Mutating a minibinder against a GRAM domain-containing protein

The target is a GRAM domain-containing protein from Bacillota.

Target sequence: MGGAYSASLCRGGITGGCLTIQPGGLLFTTQKIQVPRDKRRIFIPFADLRGVGPSRVFGFPAVRLETGAQGWEFVIFRRAAFLRELRSCWLGREISF

Starting minibinder: DNELEEAIKKYTKYLQNKYGVEIIFGKDGKYVFIRDKKDPSKRGTVEIDEFIKMIKELKRELQ

This is the structural model for those sequences.
């Protein structure tokens, strides 16, 4: 399993959880029971990623992930480490295969 | 504790001053409401425990 990072999804509200780098993509999970079950787990395939970069949400350190359908923003712990690992996995995937 | 309360006050003020956000602590101590003063449609609700985590990470980033 790739690195797991404490992160909060920023969509309408700010929902605490974990953003994990997996083979083939990113997995966001949350244990918040008030979140509908189909939104407690969000998978973003690397194939769908068009851009990844640092951002800020209300001044908190965040990352922005661009896909064809929508952008995703997460307030994230250890942002530099996350971006370094993600870019290695995302770009290395394209090169390695 | 007093150290955590001081950090919350300091970094809340920092966010409000530098990033122009309004931060309102809910009366029951469970939620924090944040909105952008220049674009009120940009707003969020966050549980207090998560807000504290975010403040601690902001503190670490700024040190």
């Amino acid at each position: 399993m790739g690195g797991a990072y404490s992160a909060s999804l920023c969509r309408g509200g700010i929902t605490g959880g974990c953003l994990t780098i997996q083979p083939g993509g990113l997995l966001f999970t949350t244990q918040k029971i008030q979140v509908p079950r189909d939104k407690r787990r969000i998978f973003i395939p690397f194939a769908d990623l068009r851009g990844v970069g640092p951002s800020r949400v209300f001044g908190f350190p965040a990352v922005r992930l661009e896909t064809g359908a929508q952008g995703w923003e997460f307030v994230i712990f250890r942002r530099a480490a996350f971006l370094r690992e993600l870019r290695s996995c995302w770009l290395g995937r394209e090169i390695s295969f | 504790d007093n150290e955590l309360e001081e950090a919350i006050k300091k970094y809340t003020k920092y966010l409000q001053n530098k990033y122009g956000v309004e931060i309102i602590f809910g009366k029951d101590g469970k939620y924090v409401f944040i909105r952008d003063k220049k674009d009120p449609s940009k707003r969020g609700t966050v549980e207090i425990d998560e807000f504290i985590k975010m403040i601690k990470e902001l503190k670490r980033e700024l040190q």

All structures and effects on binding here are computed, judged from how a structure prediction model rates the interface, and none is measured.

Q: Trial 1 is F51Y, in the binder's second helix, where F51 rests against target F60. What does adding a hydroxyl do?

A: Predicted affinity falls, so the starting design stays as the reference. Y51 still meets target F60, but binder L58 no longer does. The polar group may slightly unsettle this hydrophobic cluster.

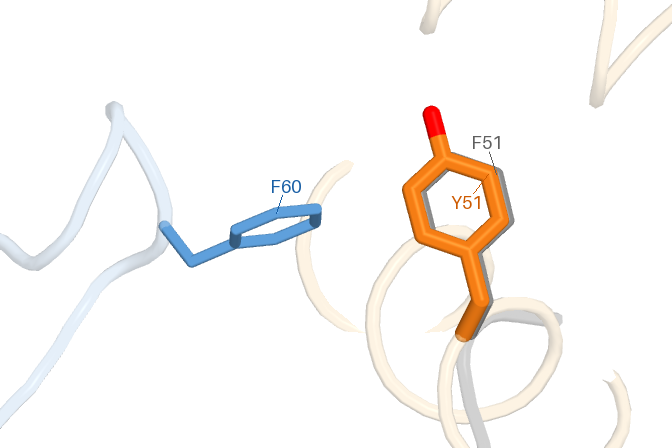
F51Y beside target F60, with the old side chain gray, the new one orange and target residues blue. Only one of the repeated predictions is pictured each time, with dashes for its possible hydrogen bonds; some don't hold up in repeat predictions, and the text doesn't count them.

Q: Trial 2 combines F51Y with E57A in the same helix. E57 lies against target F77 and hydrogen-bonds to the backbone of target R78. How does the pair fare?

A: It ranks better and becomes the reference. A57 keeps the F77 contact without the hydrogen bond. Binder L58 shifts from target F60 to P61, while binder E50 and R60 settle against target S8 and R78 respectively. Since F51Y alone ranked worse, E57A appears responsible, perhaps because alanine lets the helix sit more snugly.

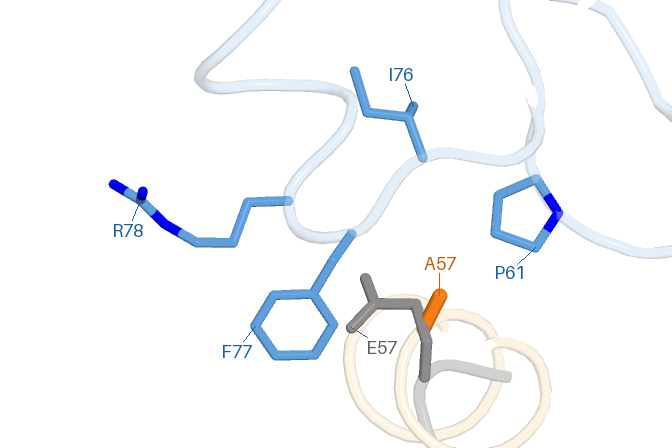
E57A with target P61, I76, F77 and R78.

Q: Trial 3 makes T12S in the binder's first helix, at a position with no stable target contact. Does it matter?

A: It scores level with the reference and is not kept. S12 also stays clear of the target, so the lost methyl group probably has little bearing on the interface.

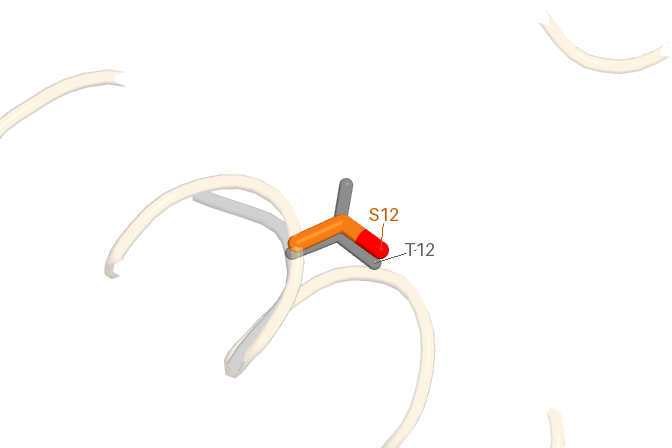
T12S, with no target residue near enough to draw.

Q: Trial 4 reverses a charge in the binder's second strand with D36K. D36 only grazes target F58. What follows?

A: Predicted affinity holds steady, and D36 stays. The longer lysine does lie against F58, but this added contact seems to be worth little.

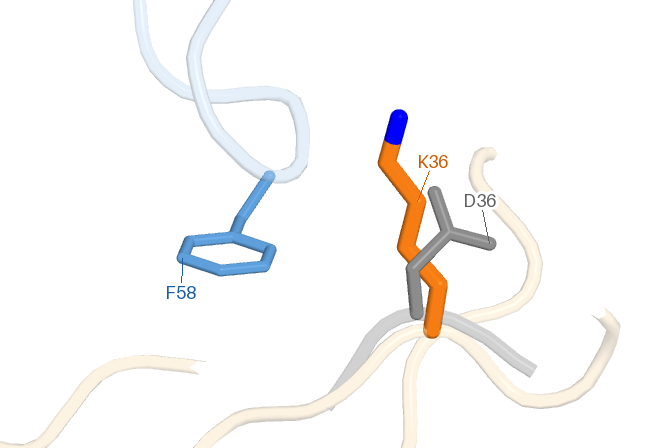
D36K next to target F58.

Q: Trial 5 is R60E, in the binder's second helix, where R60 leans on target F77 and R78. How does an acid do here?

A: The mutant is expected to be a stronger binder and is the new reference. E60 touches the same residues, although binder T45 loses its backbone hydrogen bond to target I14. The likely gain is electrostatic: a negative charge replaces a positive one beside the target's R78.

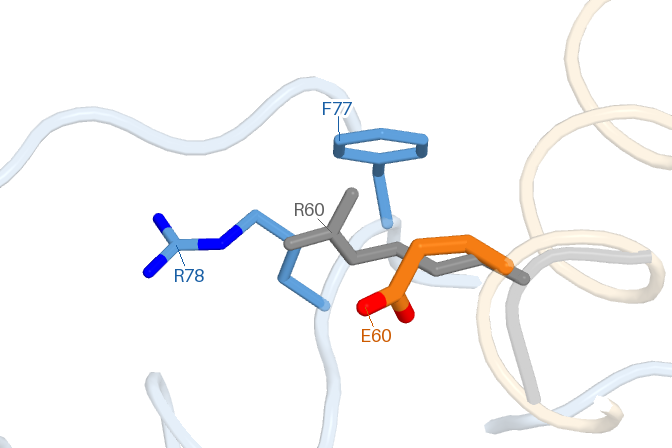
R60E with target F77 and R78.

Q: Trial 6 pairs L15Y in the binder's first helix with R43N in its third strand. L15 sits against target G59 and F60, while R43 just brushes target F58. What is the result?

A: The pair ranks far worse and is dropped. The model cannot place the binder reliably, so there are no new contacts to read. Tyrosine may be too bulky for the space leucine fills, but R43N could also contribute.

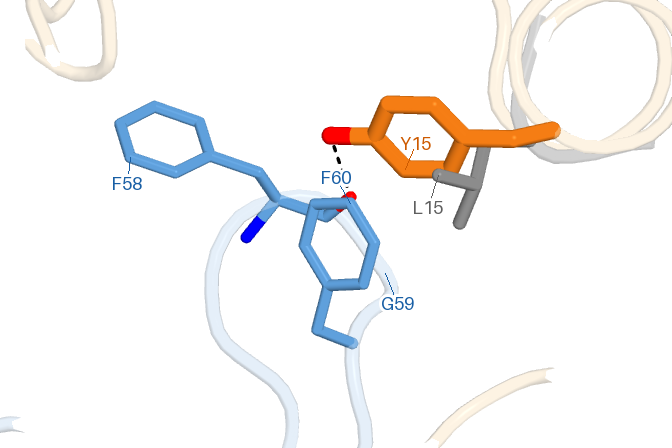
L15Y with target F58, G59 and F60.

Q: Trial 7 joins L15Y, facing target G59 and F60, with L58F in the binder's second helix, where L58 contacts target P61. What do these aromatic rings do?

A: Predicted affinity falls sharply, again with no trustworthy binding arrangement, and both leucines stay. L15Y is common to this trial and the previous one, which suggests crowding at position 15, though it is never tested alone.

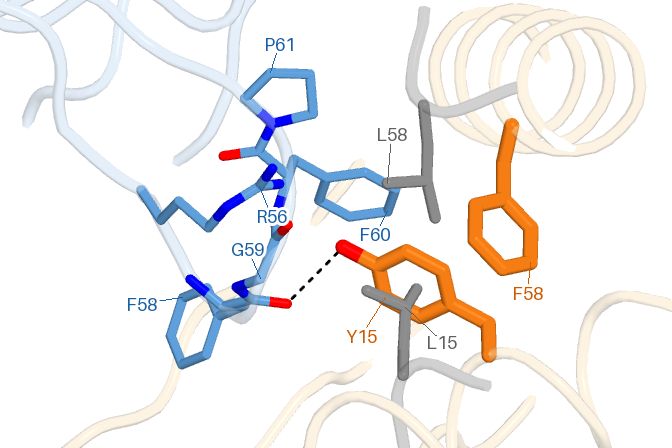
L15Y and L58F with target R56, F58, G59, F60 and P61.

Q: Trial 8 restores two starting residues in the binder's second helix through Y51F and A57E. Y51 touches target F60, and A57 touches target F77. How does this compare?

A: It scores far below the reference and is discarded. Both positions keep their partners, binder T45 regains its bond to target I14, and binder E47 rests against target K32. However, binder E60 loses target R78. Given the first two trials, A57E is the likelier cause, possibly by disturbing how this end of the helix sits.

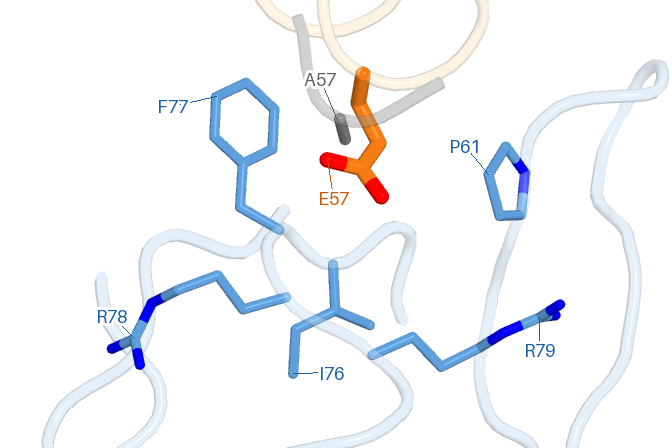
A57E with target P61, I76, F77, R78 and R79.

Q: Trial 9 tries K53N in the binder's second helix. K53 skims target S6, A7, G16 and G17. What changes?

A: The ranking hardly moves, and K53 stays. N53 has no lasting contact with the target, which suggests that the lysine's glancing contacts add little.

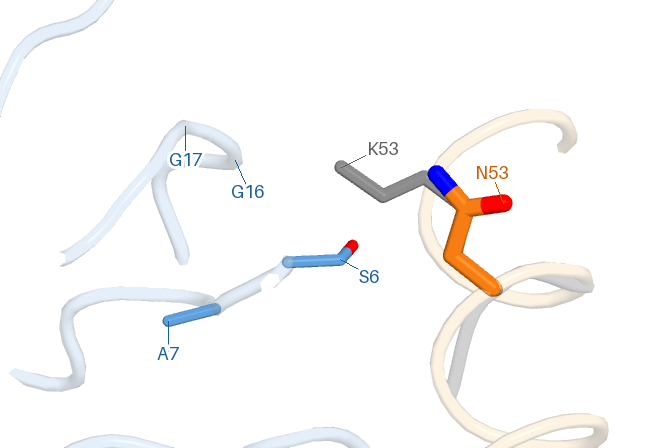
K53N near target S6, A7, G16 and G17.

Q: Trial 10 makes I34V in the binder's second strand and V46W in its third. I34 lies against target F58, and V46 against target I14. What comes of shrinking one and enlarging the other?

A: The combination is expected to hurt badly and is not kept. No reliable complex is predicted. Tryptophan may crowd the space by I14, or valine may leave a gap by F58; the trial cannot separate them.

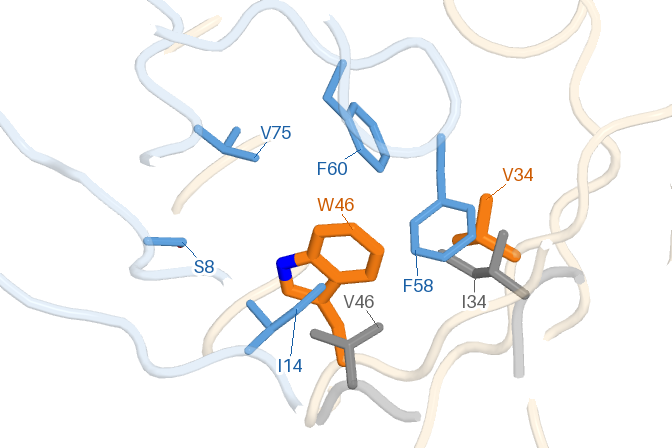
V46W and I34V with target S8, I14, F58, F60 and V75.

Q: Trial 11 is K56I in the binder's second helix, where K56 makes only faint contact with target F77. What does a hydrophobic residue do?

A: It ranks about the same, leaving the reference unchanged. I56 does nestle against F77, but the position may be too peripheral for that to count.

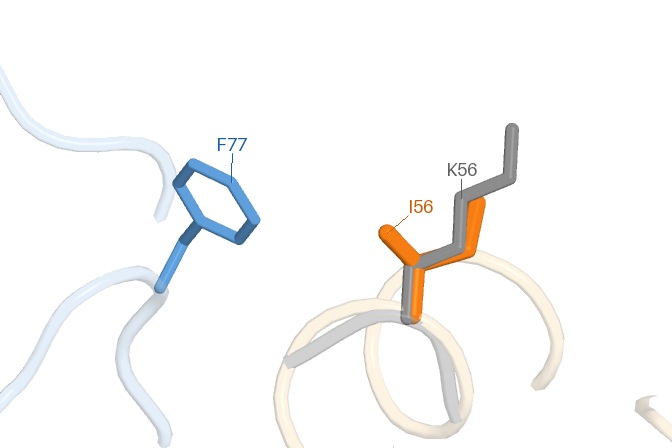
K56I beside target F77.

Q: Trial 12 combines Y19A in the binder's first helix with M54I in its second. Y19 hydrogen-bonds to target R56 and lies along R56 and G59, while M54 reaches target I14, F60 and V75. How does it go?

A: The mutant is expected to be a much weaker binder and is set aside. A19 loses R56 and only grazes target F58 and G59, and I54 keeps F60 and V75 but loses I14. Binder I34 gains target F60, while binder I55 loses it and binder E60 loses target R78. Both new side chains have less reach, and either could explain the drop.

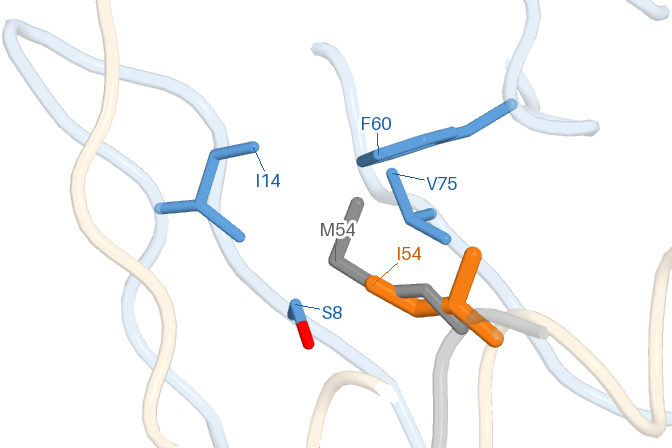
M54I with target S8, I14, F60 and V75.

Q: Trial 13 puts a large ring in the binder's second helix with K56W, replacing the lysine that brushes target F77. Does size matter here?

A: Predicted affinity is essentially unchanged, and K56 remains. Tryptophan also only skims F77. With lysine, isoleucine and tryptophan ranking alike, this looks like a tolerant edge position.

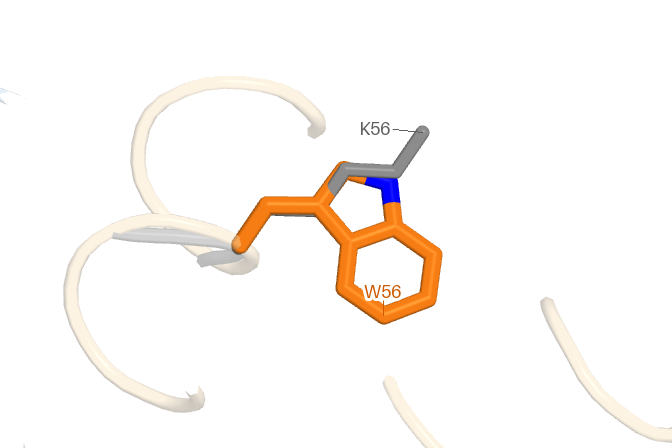
K56W, with no target residue close enough to show.

Q: Trial 14 shortens an acid in the binder's second helix with E61D. E61 forms salt bridges with target R56 and R79 and touches target P61. What is the effect?

A: It scores on a par with the reference and is not adopted. D61 keeps all these interactions, and binder E60 adds a hydrogen bond to the backbone of target R78. Either acid seems able to reach the arginines.

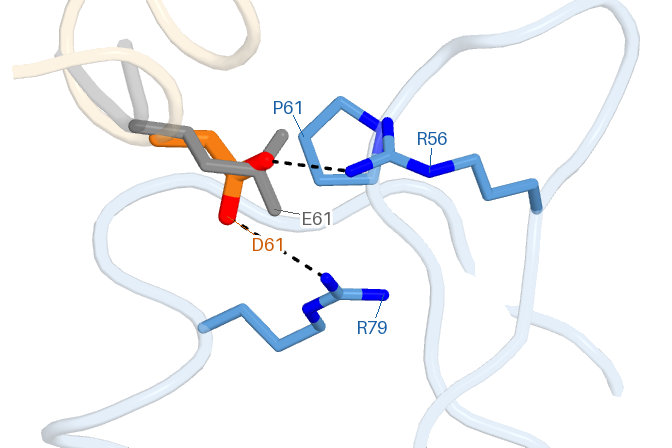
E61D with target R56, P61 and R79.

Q: Trial 15 is E60K in the binder's second helix, where E60 lies against target F77 and R78. How does lysine compare?

A: Predicted affinity falls steeply, so E60 stays. K60 keeps F77 but loses R78, even as binder T45 recovers its bond to target I14. Glutamate now outranks both arginine and lysine here, consistent with the target's R78 repelling positive charge.

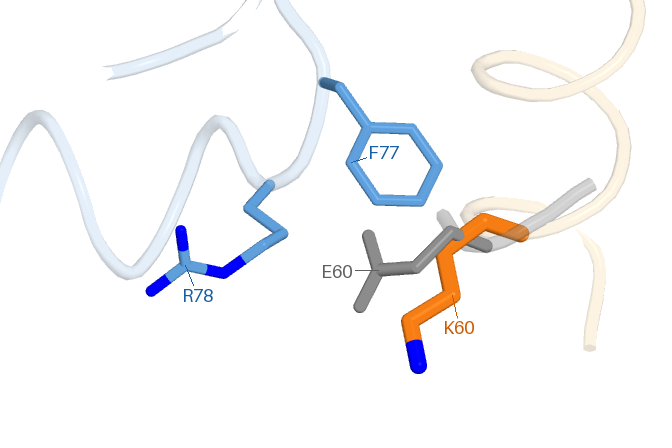
E60K with target F77 and R78.

Q: Trial 16 makes E50D in the binder's second helix. E50 hydrogen-bonds to target S8 and rests on target G16. What does the shorter side chain do?

A: It is expected to help, and this design becomes the reference. D50 stays against G16, trades the S8 bond for one to the G16 backbone, and forms a salt bridge with target K32. Binder D49 also pairs with K32, binder E47 lies against it, and binder T45 bonds to target I14 again. The shorter acid probably lets this region draw closer around the lysine.

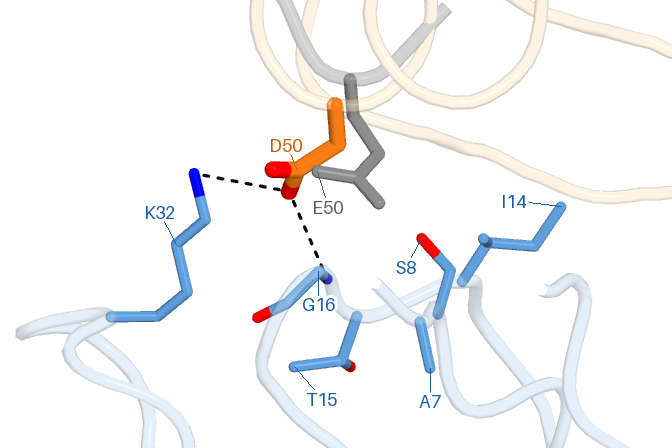
E50D with target A7, S8, I14, T15, G16 and K32.

Q: Trial 17 pairs L15V in the binder's first helix with A57Y in its second. L15 contacts target G59 and F60, and A57 contacts target F77. Where does this rank?

A: About level with the reference, so neither mutation is kept. V15 retains its partners. Y57 hydrogen-bonds to the side chain of target S6 and the backbone of S6 and A7, and lies against these and V75, I76 and F77. Binder L58 regains target F60, while binder M54 loses target S8. The mutations might offset each other, but position 57 evidently need not be small.

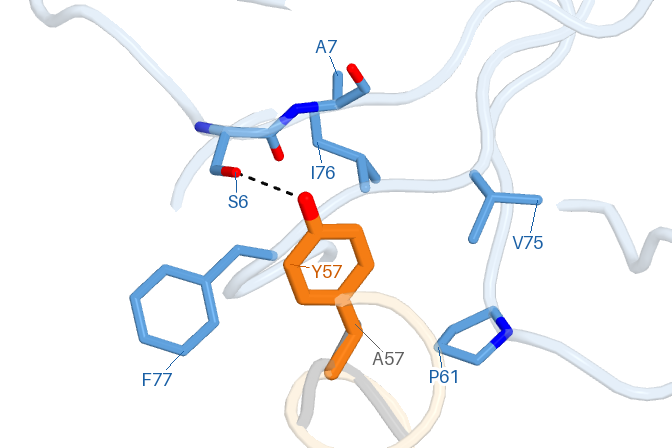
A57Y with target S6, A7, P61, V75, I76 and F77.

Q: Trial 18 is T45R in the binder's third strand, where T45 makes a backbone hydrogen bond with the backbone of target I14. Does the side chain matter?

A: No real change in affinity is predicted, and T45 stays. R45 makes the same bond, as is reasonable for an interaction that uses only main-chain atoms.

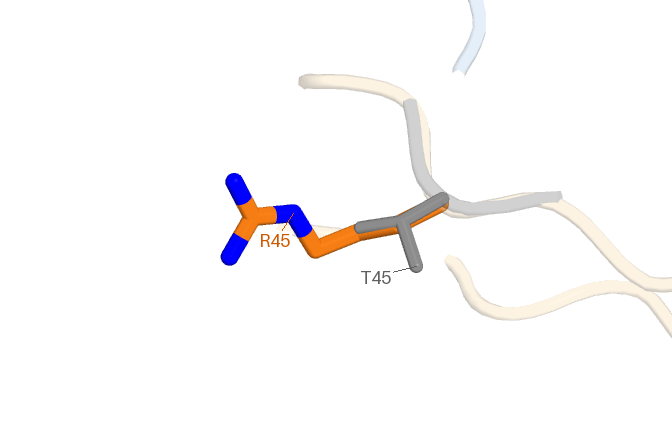
T45R, with no target residue within drawing range.

Q: Trial 19 makes V21Y in the binder's first strand, where V21 sits against target F58. What does a ring bring?

A: The design ranks much the same and is not carried forward. Y21 still meets F58, but binder Y19 loses target R56 and binder T45 loses its bond to target I14. The contacts do not explain why these losses cost so little.

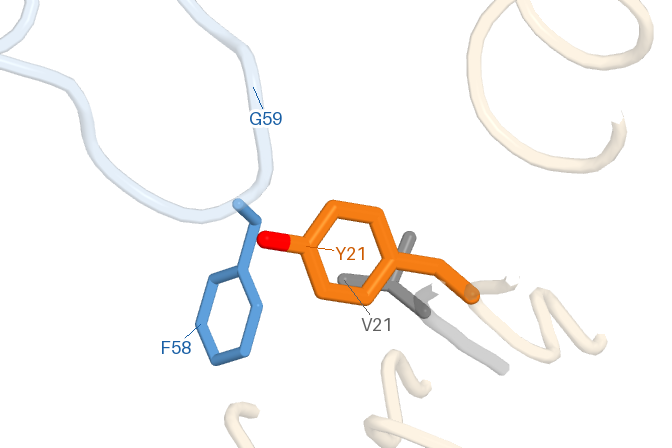
V21Y with target F58 and G59.

The best design overall comes from trial 16. It carries E50D, F51Y, E57A and R60E, ranks far better than the start, and has a confidently predicted interface.

Final minibinder: DNELEEAIKKYTKYLQNKYGVEIIFGKDGKYVFIRDKKDPSKRGTVEIDDYIKMIKALKEELQ

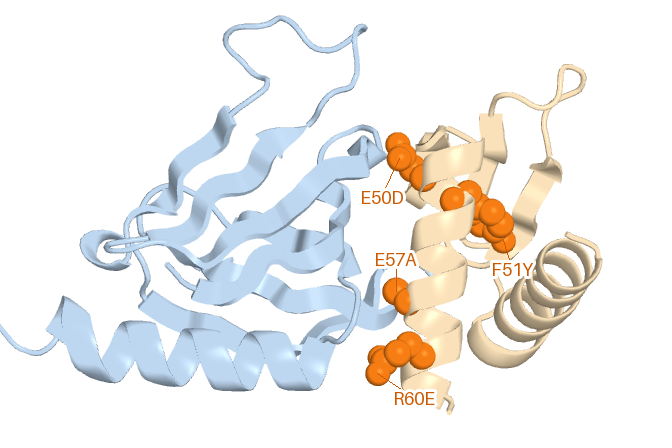
The final complex, with the target pale blue, the binder pale orange and side chains that differ from the start as orange spheres.

Q: What does this target want from a binder?

A: The predictions favor a hydrophobic center with acidic flanks. Binder L15, Y19, V21, I34, Y51, M54, I55 and L58 cover the target loop and strand from F58 to P61, while V46 and M54 meet target I14. These positions appear to want well-fitted aliphatic or aromatic side chains, although Y51 shows no benefit of its own. Alanine at 57, against target F77, is favored over glutamate, and tyrosine also fits there, at least alongside L15V.

On the flanks, the predictions favor aspartate at binder position 50, joining E47 and D49 around target K32, glutamate at 60 beside target R78, and either acid at 61 between target R56 and R79. Binder positions 12, 36, 45, 53 and 56 tolerate the substitutions tried.

The clearest thing to avoid is positive charge at binder position 60. Tyrosine at 15, tryptophan at 46 and shorter side chains at 19 and 54 also call for caution, though each is tested only alongside another mutation. Extra contacts alone do not reliably raise predicted affinity.